The starting design is a 64-residue minibinder that lays its first and third helices against a helical region of its target, an ornithine cyclodeaminase/mu-crystallin family protein from Musaceae.

Target sequence: MGNSYSSVEEEKRLNHQLDFCTDLLRELKRKISEAERDGDGKFKKRLKRDKEKYLTTAGKLCDCTEEYERMEAAYDDLRKQKAAMEAEAARLVEEVRSLEKGKRDDDNKAADEDKPDEDPSSGCIIS

Starting binder: LRYFRLVWRFILRVNRIDGPVNEKDVNAAVAFFEREAATAPGEDAEEARRALKTFKRLVKKLRQ

Folding the sequences together gives this model.
């Protein structure tokens, strides 16, 4: 159970998440329109599916506390998967560079990448 | 934070994936928040006003 002082911070977080989700909606609608104009039905179908998946995850944020916690976990997992893919790409670039110029010495520093995440926009029941 | 959570539900309702926003639903959502801001007790009315402001801003983004 949360304490009262987190309500102001939660509102700020929800506001930012709402802006972020809305910006993504706008971008996806724009890209779908561009794909329709260009006649790329396969690309359009993929963008619509990705939009629907994201909206489904975010759109349950007001159902209940348990749903809120599950949605946060799912959203955080998706964000971690994205970060992991970006980190893997960066490692592959570094491996190529190391093979060309000698191996970089990053063995002691990391078994893992850092996990800078933004909190998901999952929410609780609407009263 | 009940009103802020309703903002997303209204955004999803007014939004059409391959068309412009449903303006009748936008007007209905605005009317809901305005009614709550006029009738709810103190802090709830303040939240409703902030949520309305956010909703209008987000709808504007969806329009362009």
């Amino acid at each position: 159970m949360g304490n009262s002082y987190s309500s102001v911070e939660e509102e700020k977080r929800l506001n930012h998440q709402l802006d972020f989700c809305t910006d993504l909606l706008r971008e996806l609608k724009r890209k779908i329109s561009e794909a329709e104009r260009d006649g790329d039905g396969k690309f359009k179908k993929r963008l619509k599916r990705d939009k629907e998946k994201y909206l489904t995850t975010a759109g349950k944020l007001c159902d209940c506390t348990e749903e809120y916690e599950r949605m946060e976990a799912a959203y955080d997992d998706l964000r971690k998967q994205k970060a992991a893919m970006e980190a893997e790409a960066a490692r592959l670039v570094e491996e190529v560079r190391s093979l060309e110029k000698g191996k970089r010495d990053d063995d002691n520093k990391a078994a893992d990448e850092d996990k800078p995440d933004e909190d998901p926009s999952s929410g609780c029941i609407i009263s | 934070l009940r009103y802020f959570r309703l903002v997303w539900r209204f955004i999803l309702r007014v939004n059409r994936i391959d068309g412009p926003v449903n303006e009748k639903d936008v007007n209905a959502a605005v009317a809901f928040f305005e009614r709550e801001a006029a009738t709810a007790p103190g802090e709830d009315a303040e939240e409703a006003r902030r949520a309305l402001k956010t909703f209008k801003r987000l709808v504007k983004k969806l329009r362009q």

The binder's Trp8 rests on target Leu18, Cys21 and Leu25, while its Arg50, Arg57 and Lys61 pair with acidic target side chains. All structures and outcomes here are computed predictions, not measurements. Changes always name binder residues.

## Candidate 1

Asn15, hydrogen-bonded to target Lys29, changes to Ala, and Ile17, against target Ile32, to Glu. Once these changes are made, the predicted interaction is strengthened, and both carry forward. The binder shifts: Ala15 meets target Leu25, both new residues make backbone hydrogen bonds with target Lys51, and binder Arg9 reaches target Cys62 and Glu66. The new seating may matter more than either side chain.

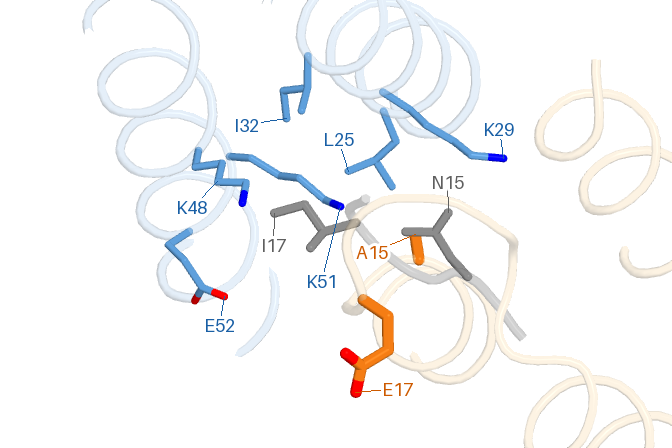
Asn15 to Ala and Ile17 to Glu near target Leu25, Lys29, Ile32 and Lys51, with old side chains gray, new ones orange and target residues blue. The close-ups each come from a single predicted structure, whose polar contacts are dashed; a bond that most other predictions lack is treated as absent in the text.

## Candidate 2

Arg50 and Arg57, salt-bridged to target Glu11 and Asp19 respectively, become Ile and Ser. Introduced into this binder, the pair is a predicted setback. Ile50 only grazes the target and Ser57 loses contact, so the missing charge pairs are the likely cost.

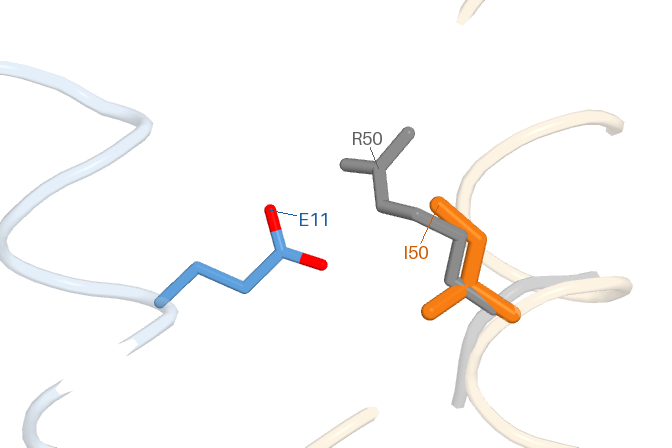
Arg50 to Ile, with target Glu11.

## Candidate 3

Asp18, paired with target Lys48 and Lys51, becomes Leu; Leu62, against target Thr22, Leu25 and Arg26, becomes Met. Engineered into the running best, these changes loosen modelled binding. Leu18 touches target lysines but cannot balance their charge, and Met62 makes only glancing contact. Either could be responsible.

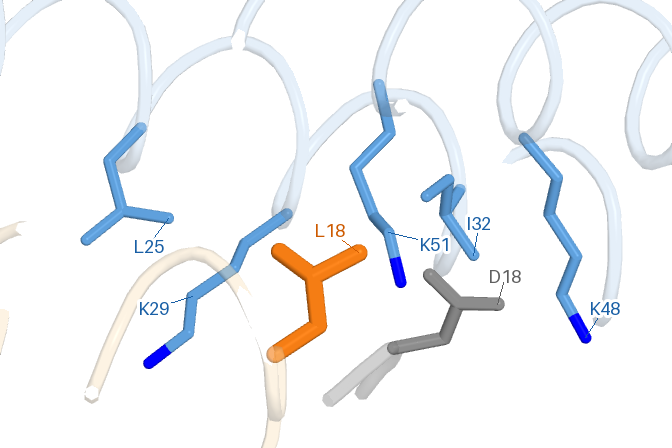
Asp18 to Leu, with target Lys29, Lys48 and Lys51.

## Candidate 4

Arg57, paired with target Asp19, changes to Asn, and Leu62, on target Thr22, Leu25 and Arg26, to Glu. With both in place, the computed interaction is undermined. Asn57 makes no lasting contact. Glu62 finds a salt bridge with target Lys29, apparently too little to replace the lost charge pair and nonpolar packing.

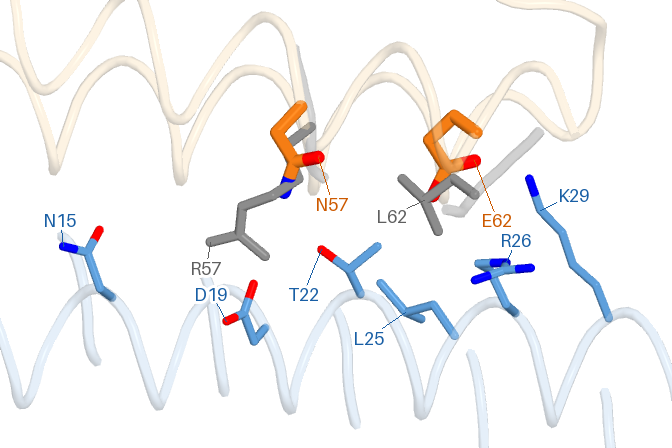
Arg57 to Asn and Leu62 to Glu, with target Asp19, Thr22, Leu25, Arg26 and Lys29.

## Candidate 5

Leu12, on target Leu55 and Ala58, becomes Gly, and Arg16, brushing target Lys51, Glu52 and Leu55, becomes Gln. These changes set predicted binding back. The binder shifts, and although Gln16 makes a backbone hydrogen bond with target Lys51, Gly12 hardly reaches the target. Glycine probably leaves a gap and may destabilize the helix.

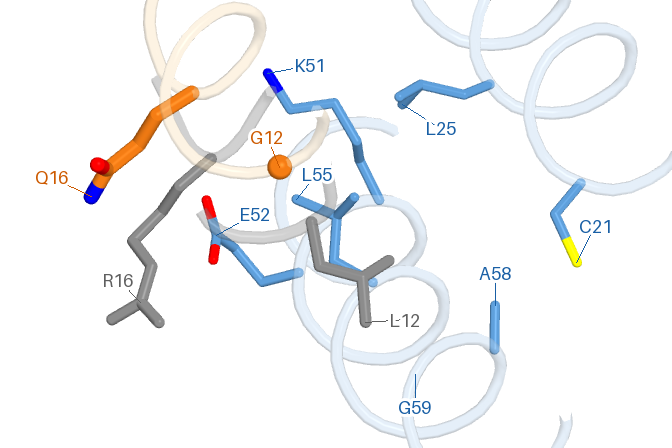
Leu12 to Gly and Arg16 to Gln, with target Lys51, Glu52, Leu55 and Ala58.

## Candidate 6

Arg2 changes to His and Arg63 to Glu; neither arginine has a lasting target contact. The changes preserve modelled binding at about the level of the running best and are not kept. Both replacements also stay clear of the target, which likely explains the tolerance.

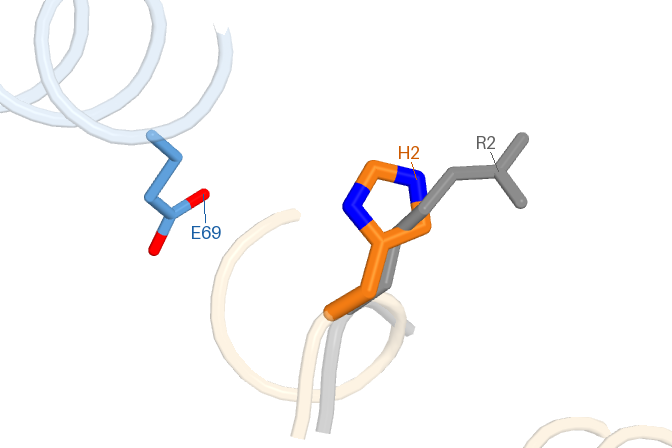
Arg2 to His, with target Glu69.

## Candidate 7

Noncontacting Arg2 becomes Glu. Phe4 and Arg50, both on target Glu11, become Val and His, and Lys61, paired with target Asp19 and Asp23, becomes Tyr. The predicted interaction is severely undermined, and no reliable placement of the binder emerges. Removing positive charge opposite an acidic surface is a plausible cause, but no single change can be blamed.

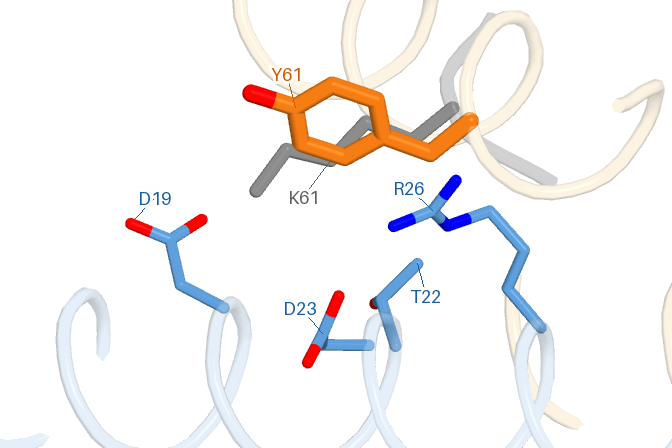
Lys61 to Tyr, with target Asp19, Thr22, Asp23 and Arg26.

## Candidate 8

Phe4, on target Glu11, changes to Asn, and Val7, on target Leu18, to Ala; away from the interface, Lys24 becomes Arg and Ala28 becomes Glu. The set is roughly neutral for predicted binding and is not kept. Asn4 and Ala7 merely skim the target, suggesting that the larger side chains contribute little.

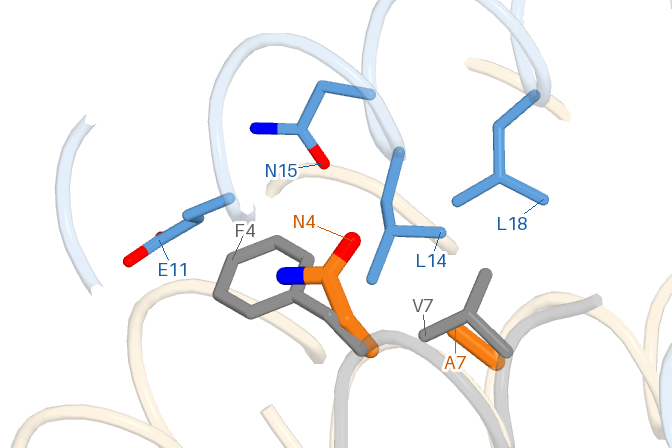
Phe4 to Asn and Val7 to Ala, with target Glu11, Leu14, Asn15 and Leu18.

## Candidate 9

Leu6 becomes Lys and Asn22 becomes Ser, both at positions without lasting target contact. Engineered into the running best, they tighten modelled binding and carry forward. Neither new residue engages the target, so their own contacts do not explain the gain. Elsewhere, binder Leu1, Arg5 and Trp8 add contacts with target Glu69, Cys62 and Leu14 respectively, while the loop after the first helix loses some.

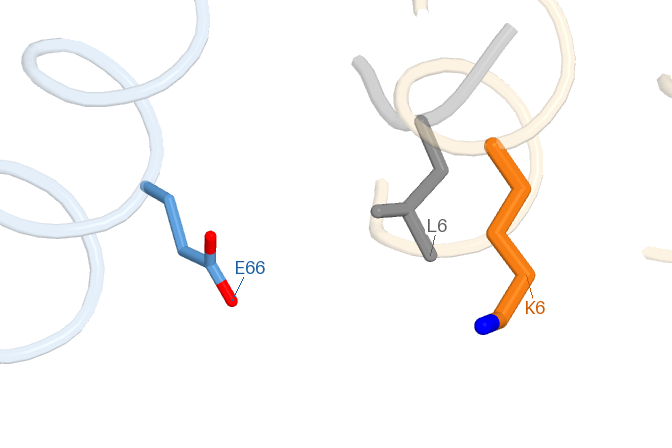
Leu6 to Lys, with target Glu66.

## Candidate 10

Leu1, against target Glu10, Glu11, Leu14 and Glu69, changes to Ile. Arg9, lying on target Cys62 and paired with target Asp63 and Glu66, changes to Ala. Once this is done, the predicted interaction is greatly weakened. Ile1 retains only target Glu10 and Leu14, and Ala9 loses contact altogether. Stripping the arginine from its acidic partners probably contributes, though it is not tested alone.

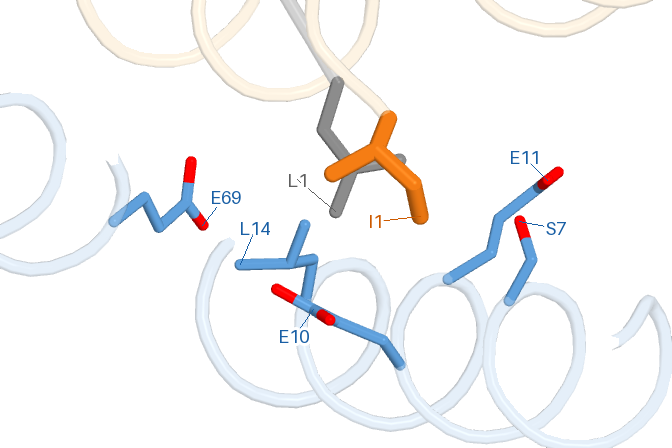
Leu1 to Ile, with target Glu10, Glu11, Leu14 and Glu69.

## Candidate 11

Leu12, on target Leu55 and Ala58, becomes Val; Arg16, now paired with target Glu52 and resting on target Leu55, becomes Met. Together they are a large predicted setback. Met16 keeps the packing without the salt bridge, and the shorter Val12 scarcely reaches its neighbours. Both reach and charge may matter here.

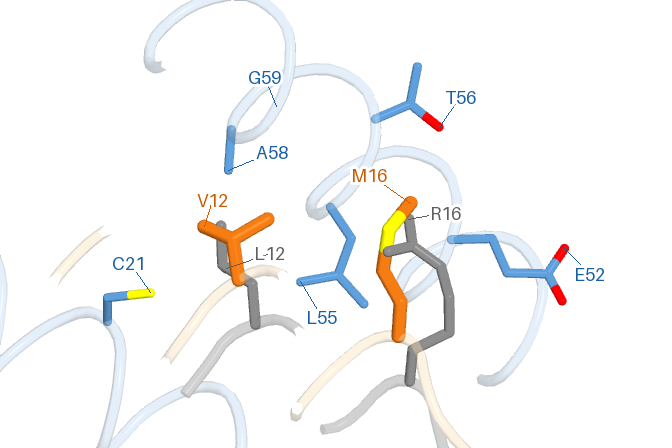
Leu12 to Val and Arg16 to Met, with target Glu52, Leu55 and Ala58.

## Candidate 12

Phe4, on target Glu11 and Leu14, becomes Gln, and Val7, on target Leu18, becomes Ala. Noncontacting Lys53 becomes Ala, and Leu58, on target Leu18, Asp19 and Thr22, becomes Met. The changes tighten computed binding, and all four carry forward. Gln4 hydrogen-bonds to target Glu11, Ala7 withdraws, and Met58 keeps the leucine's partners. Binder Trp8 gains a hydrogen bond to the backbone of target Ala58. Better polar pairing may help, but the credit cannot be divided.

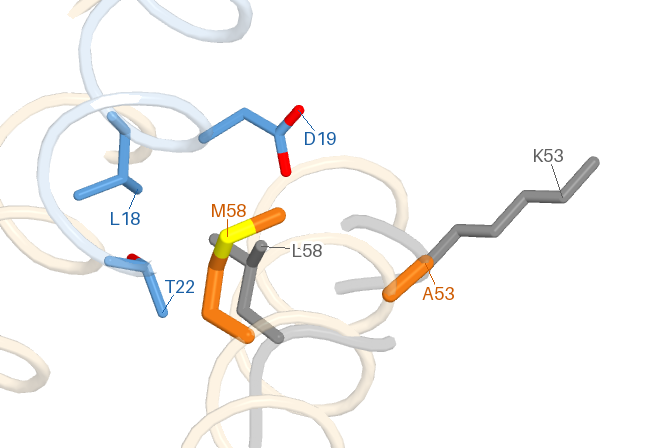
Leu58 to Met and Lys53 to Ala, with target Leu18, Asp19 and Thr22.

## Candidate 13

Gln4, hydrogen-bonded to target Glu11, changes to Ile, and Leu12, on target Leu55 and Ala58, to Phe. With these made, the predicted interaction is undermined. Ile4 trades the hydrogen bond for contact with target Leu14. Phe12 extends to target Gly59, and binder Trp8 loses its bond to target Ala58, perhaps displaced by the added bulk.

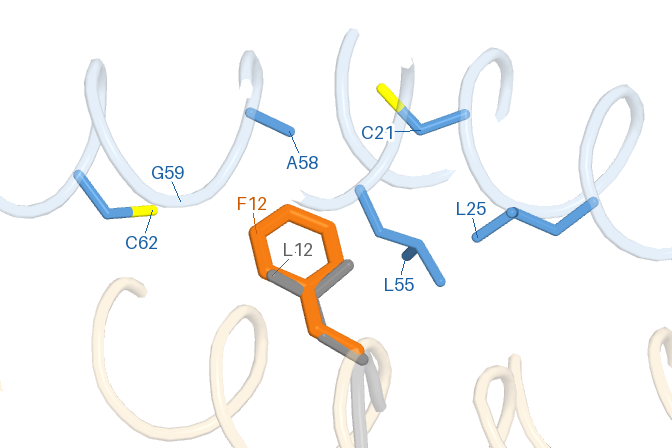
Leu12 to Phe, with target Leu55, Ala58 and Gly59.

## Candidate 14

Val14, without lasting target contact, becomes Leu, and Met58, on target Leu18, Asp19 and Thr22, returns to Leu. The pair is about neutral for predicted binding and is not kept. Leu14 just brushes target Lys29, and Leu58 keeps the same partners, suggesting that methionine is not essential to the earlier gain.

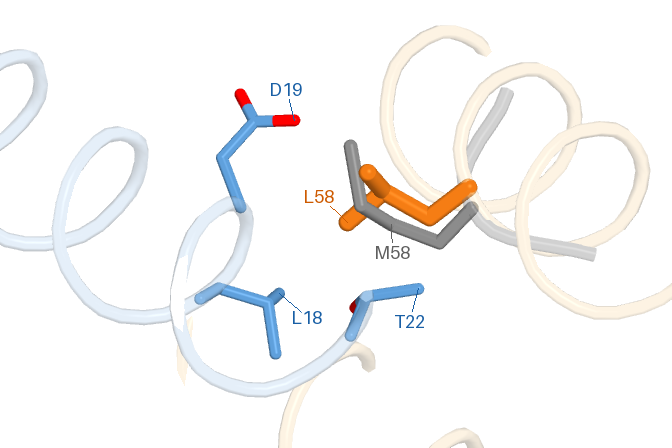
Met58 to Leu, with target Leu18, Asp19 and Thr22.

## Candidate 15

Asp18, paired with target Lys48 and Lys51, changes to Gln; Met58, on target Leu18, Asp19 and Thr22, changes to Phe. Modelled binding loosens sharply. Gln18 hydrogen-bonds to target Lys29 and Lys51 but forms no salt bridges. Phe58 keeps the same partners, while binder Trp8 loses its bond to target Ala58. Lost charge, ring bulk or both may be responsible.

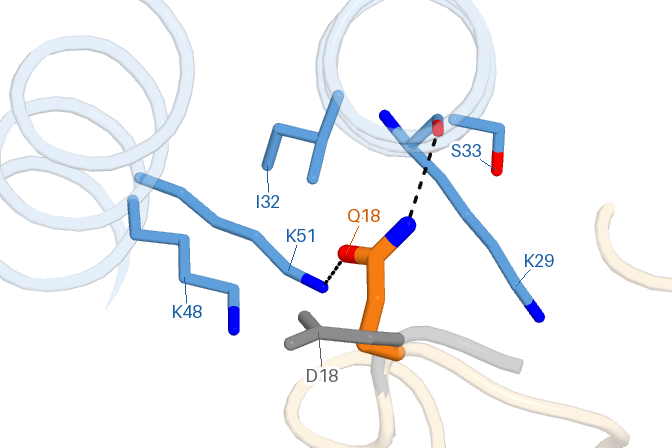
Asp18 to Gln, with target Lys29, Ile32, Lys48 and Lys51.

## Candidate 16

Gln4, bonded to target Glu11, becomes Asn, and Trp8, nestled among target Leu14, Gln17, Leu18, Ala58, Leu61 and Cys62, becomes Met. Thr54, grazing target Asn15 and Leu18, becomes Ser, and Lys61, paired with target Asp19 and Asp23, becomes Tyr. The computed interaction is greatly undermined. Asn4 switches its hydrogen bond to target Asn15, and Ser54 stays marginal. Met8 lacks the ring's breadth and hydrogen bond, while Tyr61 replaces salt bridges with hydrogen bonds; both are plausible costs.

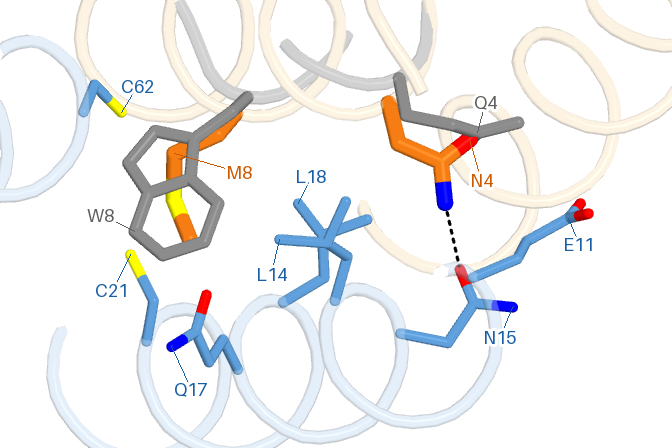
Trp8 to Met and Gln4 to Asn, with target Glu11, Leu14, Asn15, Leu18 and Cys62.

## Candidate 17

Trp8, in that same pocket, changes to Tyr, and Ala15, against target Leu25 and Lys51, to Trp. Introduced together, they are a major setback for predicted binding. Tyr8 loses target Leu14, Gln17 and Leu61 and the hydrogen bond to target Ala58. Trp15 spreads to target Lys29 and Leu55, possibly crowding binder Arg16, which loses its salt bridge with target Glu52.

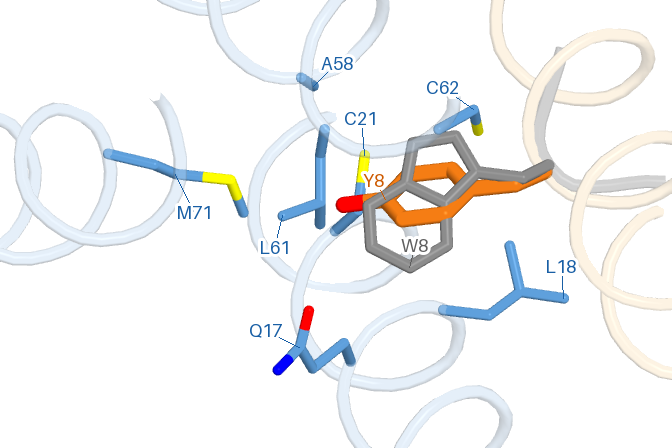
Trp8 to Tyr, with target Gln17, Leu18, Cys21, Ala58, Leu61 and Cys62.

## Candidate 18

Leu1, on target Glu10, Glu11 and Leu14, becomes Tyr; Glu17, in a backbone hydrogen bond with target Lys51, becomes Gln. The changes loosen modelled binding considerably. Tyr1 gives up target Glu11 for Ser7 and Glu69, Gln17 keeps its bond, and binder Trp8 loses its own to target Ala58. The contacts explain little of so large a drop, though lost negative charge near target lysines may contribute.

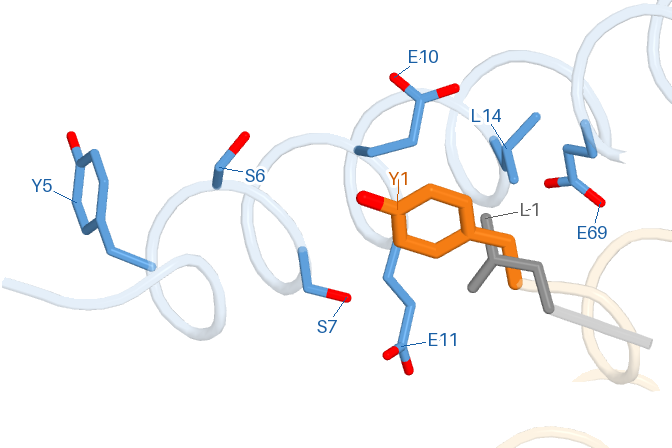
Leu1 to Tyr, with target Ser7, Glu10, Leu14 and Glu69.

## Candidate 19

Leu12, on target Leu55 and Ala58, changes to Ala, and Val21, brushing target Lys29, to Thr. Once they are made, the predicted interaction is weakened. Ala12 makes only faint contact, Thr21 has no lasting partner, and binder Trp8 loses part of its hold. Leucine seems to fit position 12 better than the smaller or larger residues tried, although each came with a second change.

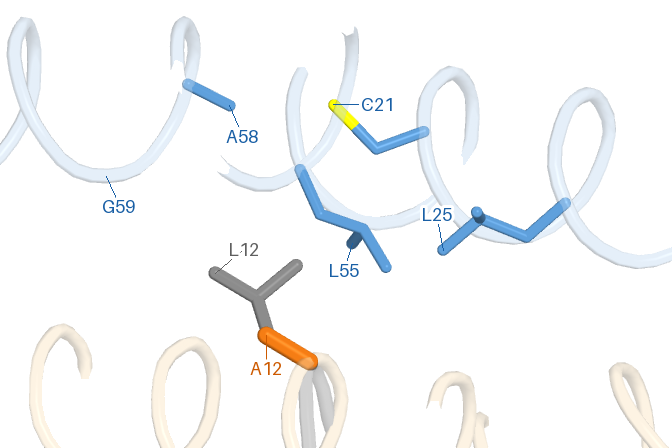
Leu12 to Ala, with target Leu55 and Ala58.

## What the predictions favor

The overall best is candidate 12, predicted to bind far better than the starting design, with a confidently modelled interface.

Final binder: LRYQRKAWRFILRVAREDGPVSEKDVNAAVAFFEREAATAPGEDAEEARRALATFKRMVKKLRQ

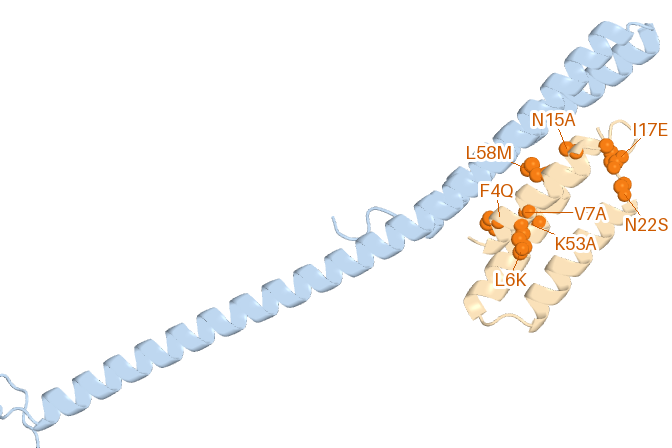
The final complex, with the target pale blue, the binder pale orange and side chains that differ from the start as orange spheres.

The predictions favor a nonpolar core on the binder's first helix: Trp8 among target Leu14, Leu18, Leu61 and Cys62, Leu12 on target Leu55 and Ala58, and a small Ala15 at target Leu25. Leu1 covers one end, beside Gln4, which hydrogen-bonds to target Glu11. On the third helix, Leu or Met at 58 and Leu at 62 suit the surface around target Thr22.

Around this core, they favor complementary charges: binder Arg9 for target Asp63 and Glu66, Arg16 for target Glu52, Arg50 for target Glu11, and Lys61 for target Asp19 and Asp23. The binder's loop does best with acidic Glu17 and Asp18 near target Lys48 and Lys51.

Because the changes come in groups, these preferences remain inferences. They argue against neutralizing those charges, replacing binder Trp8, resizing Leu12, or placing aromatic rings at binder positions 1, 15, 58 and 61.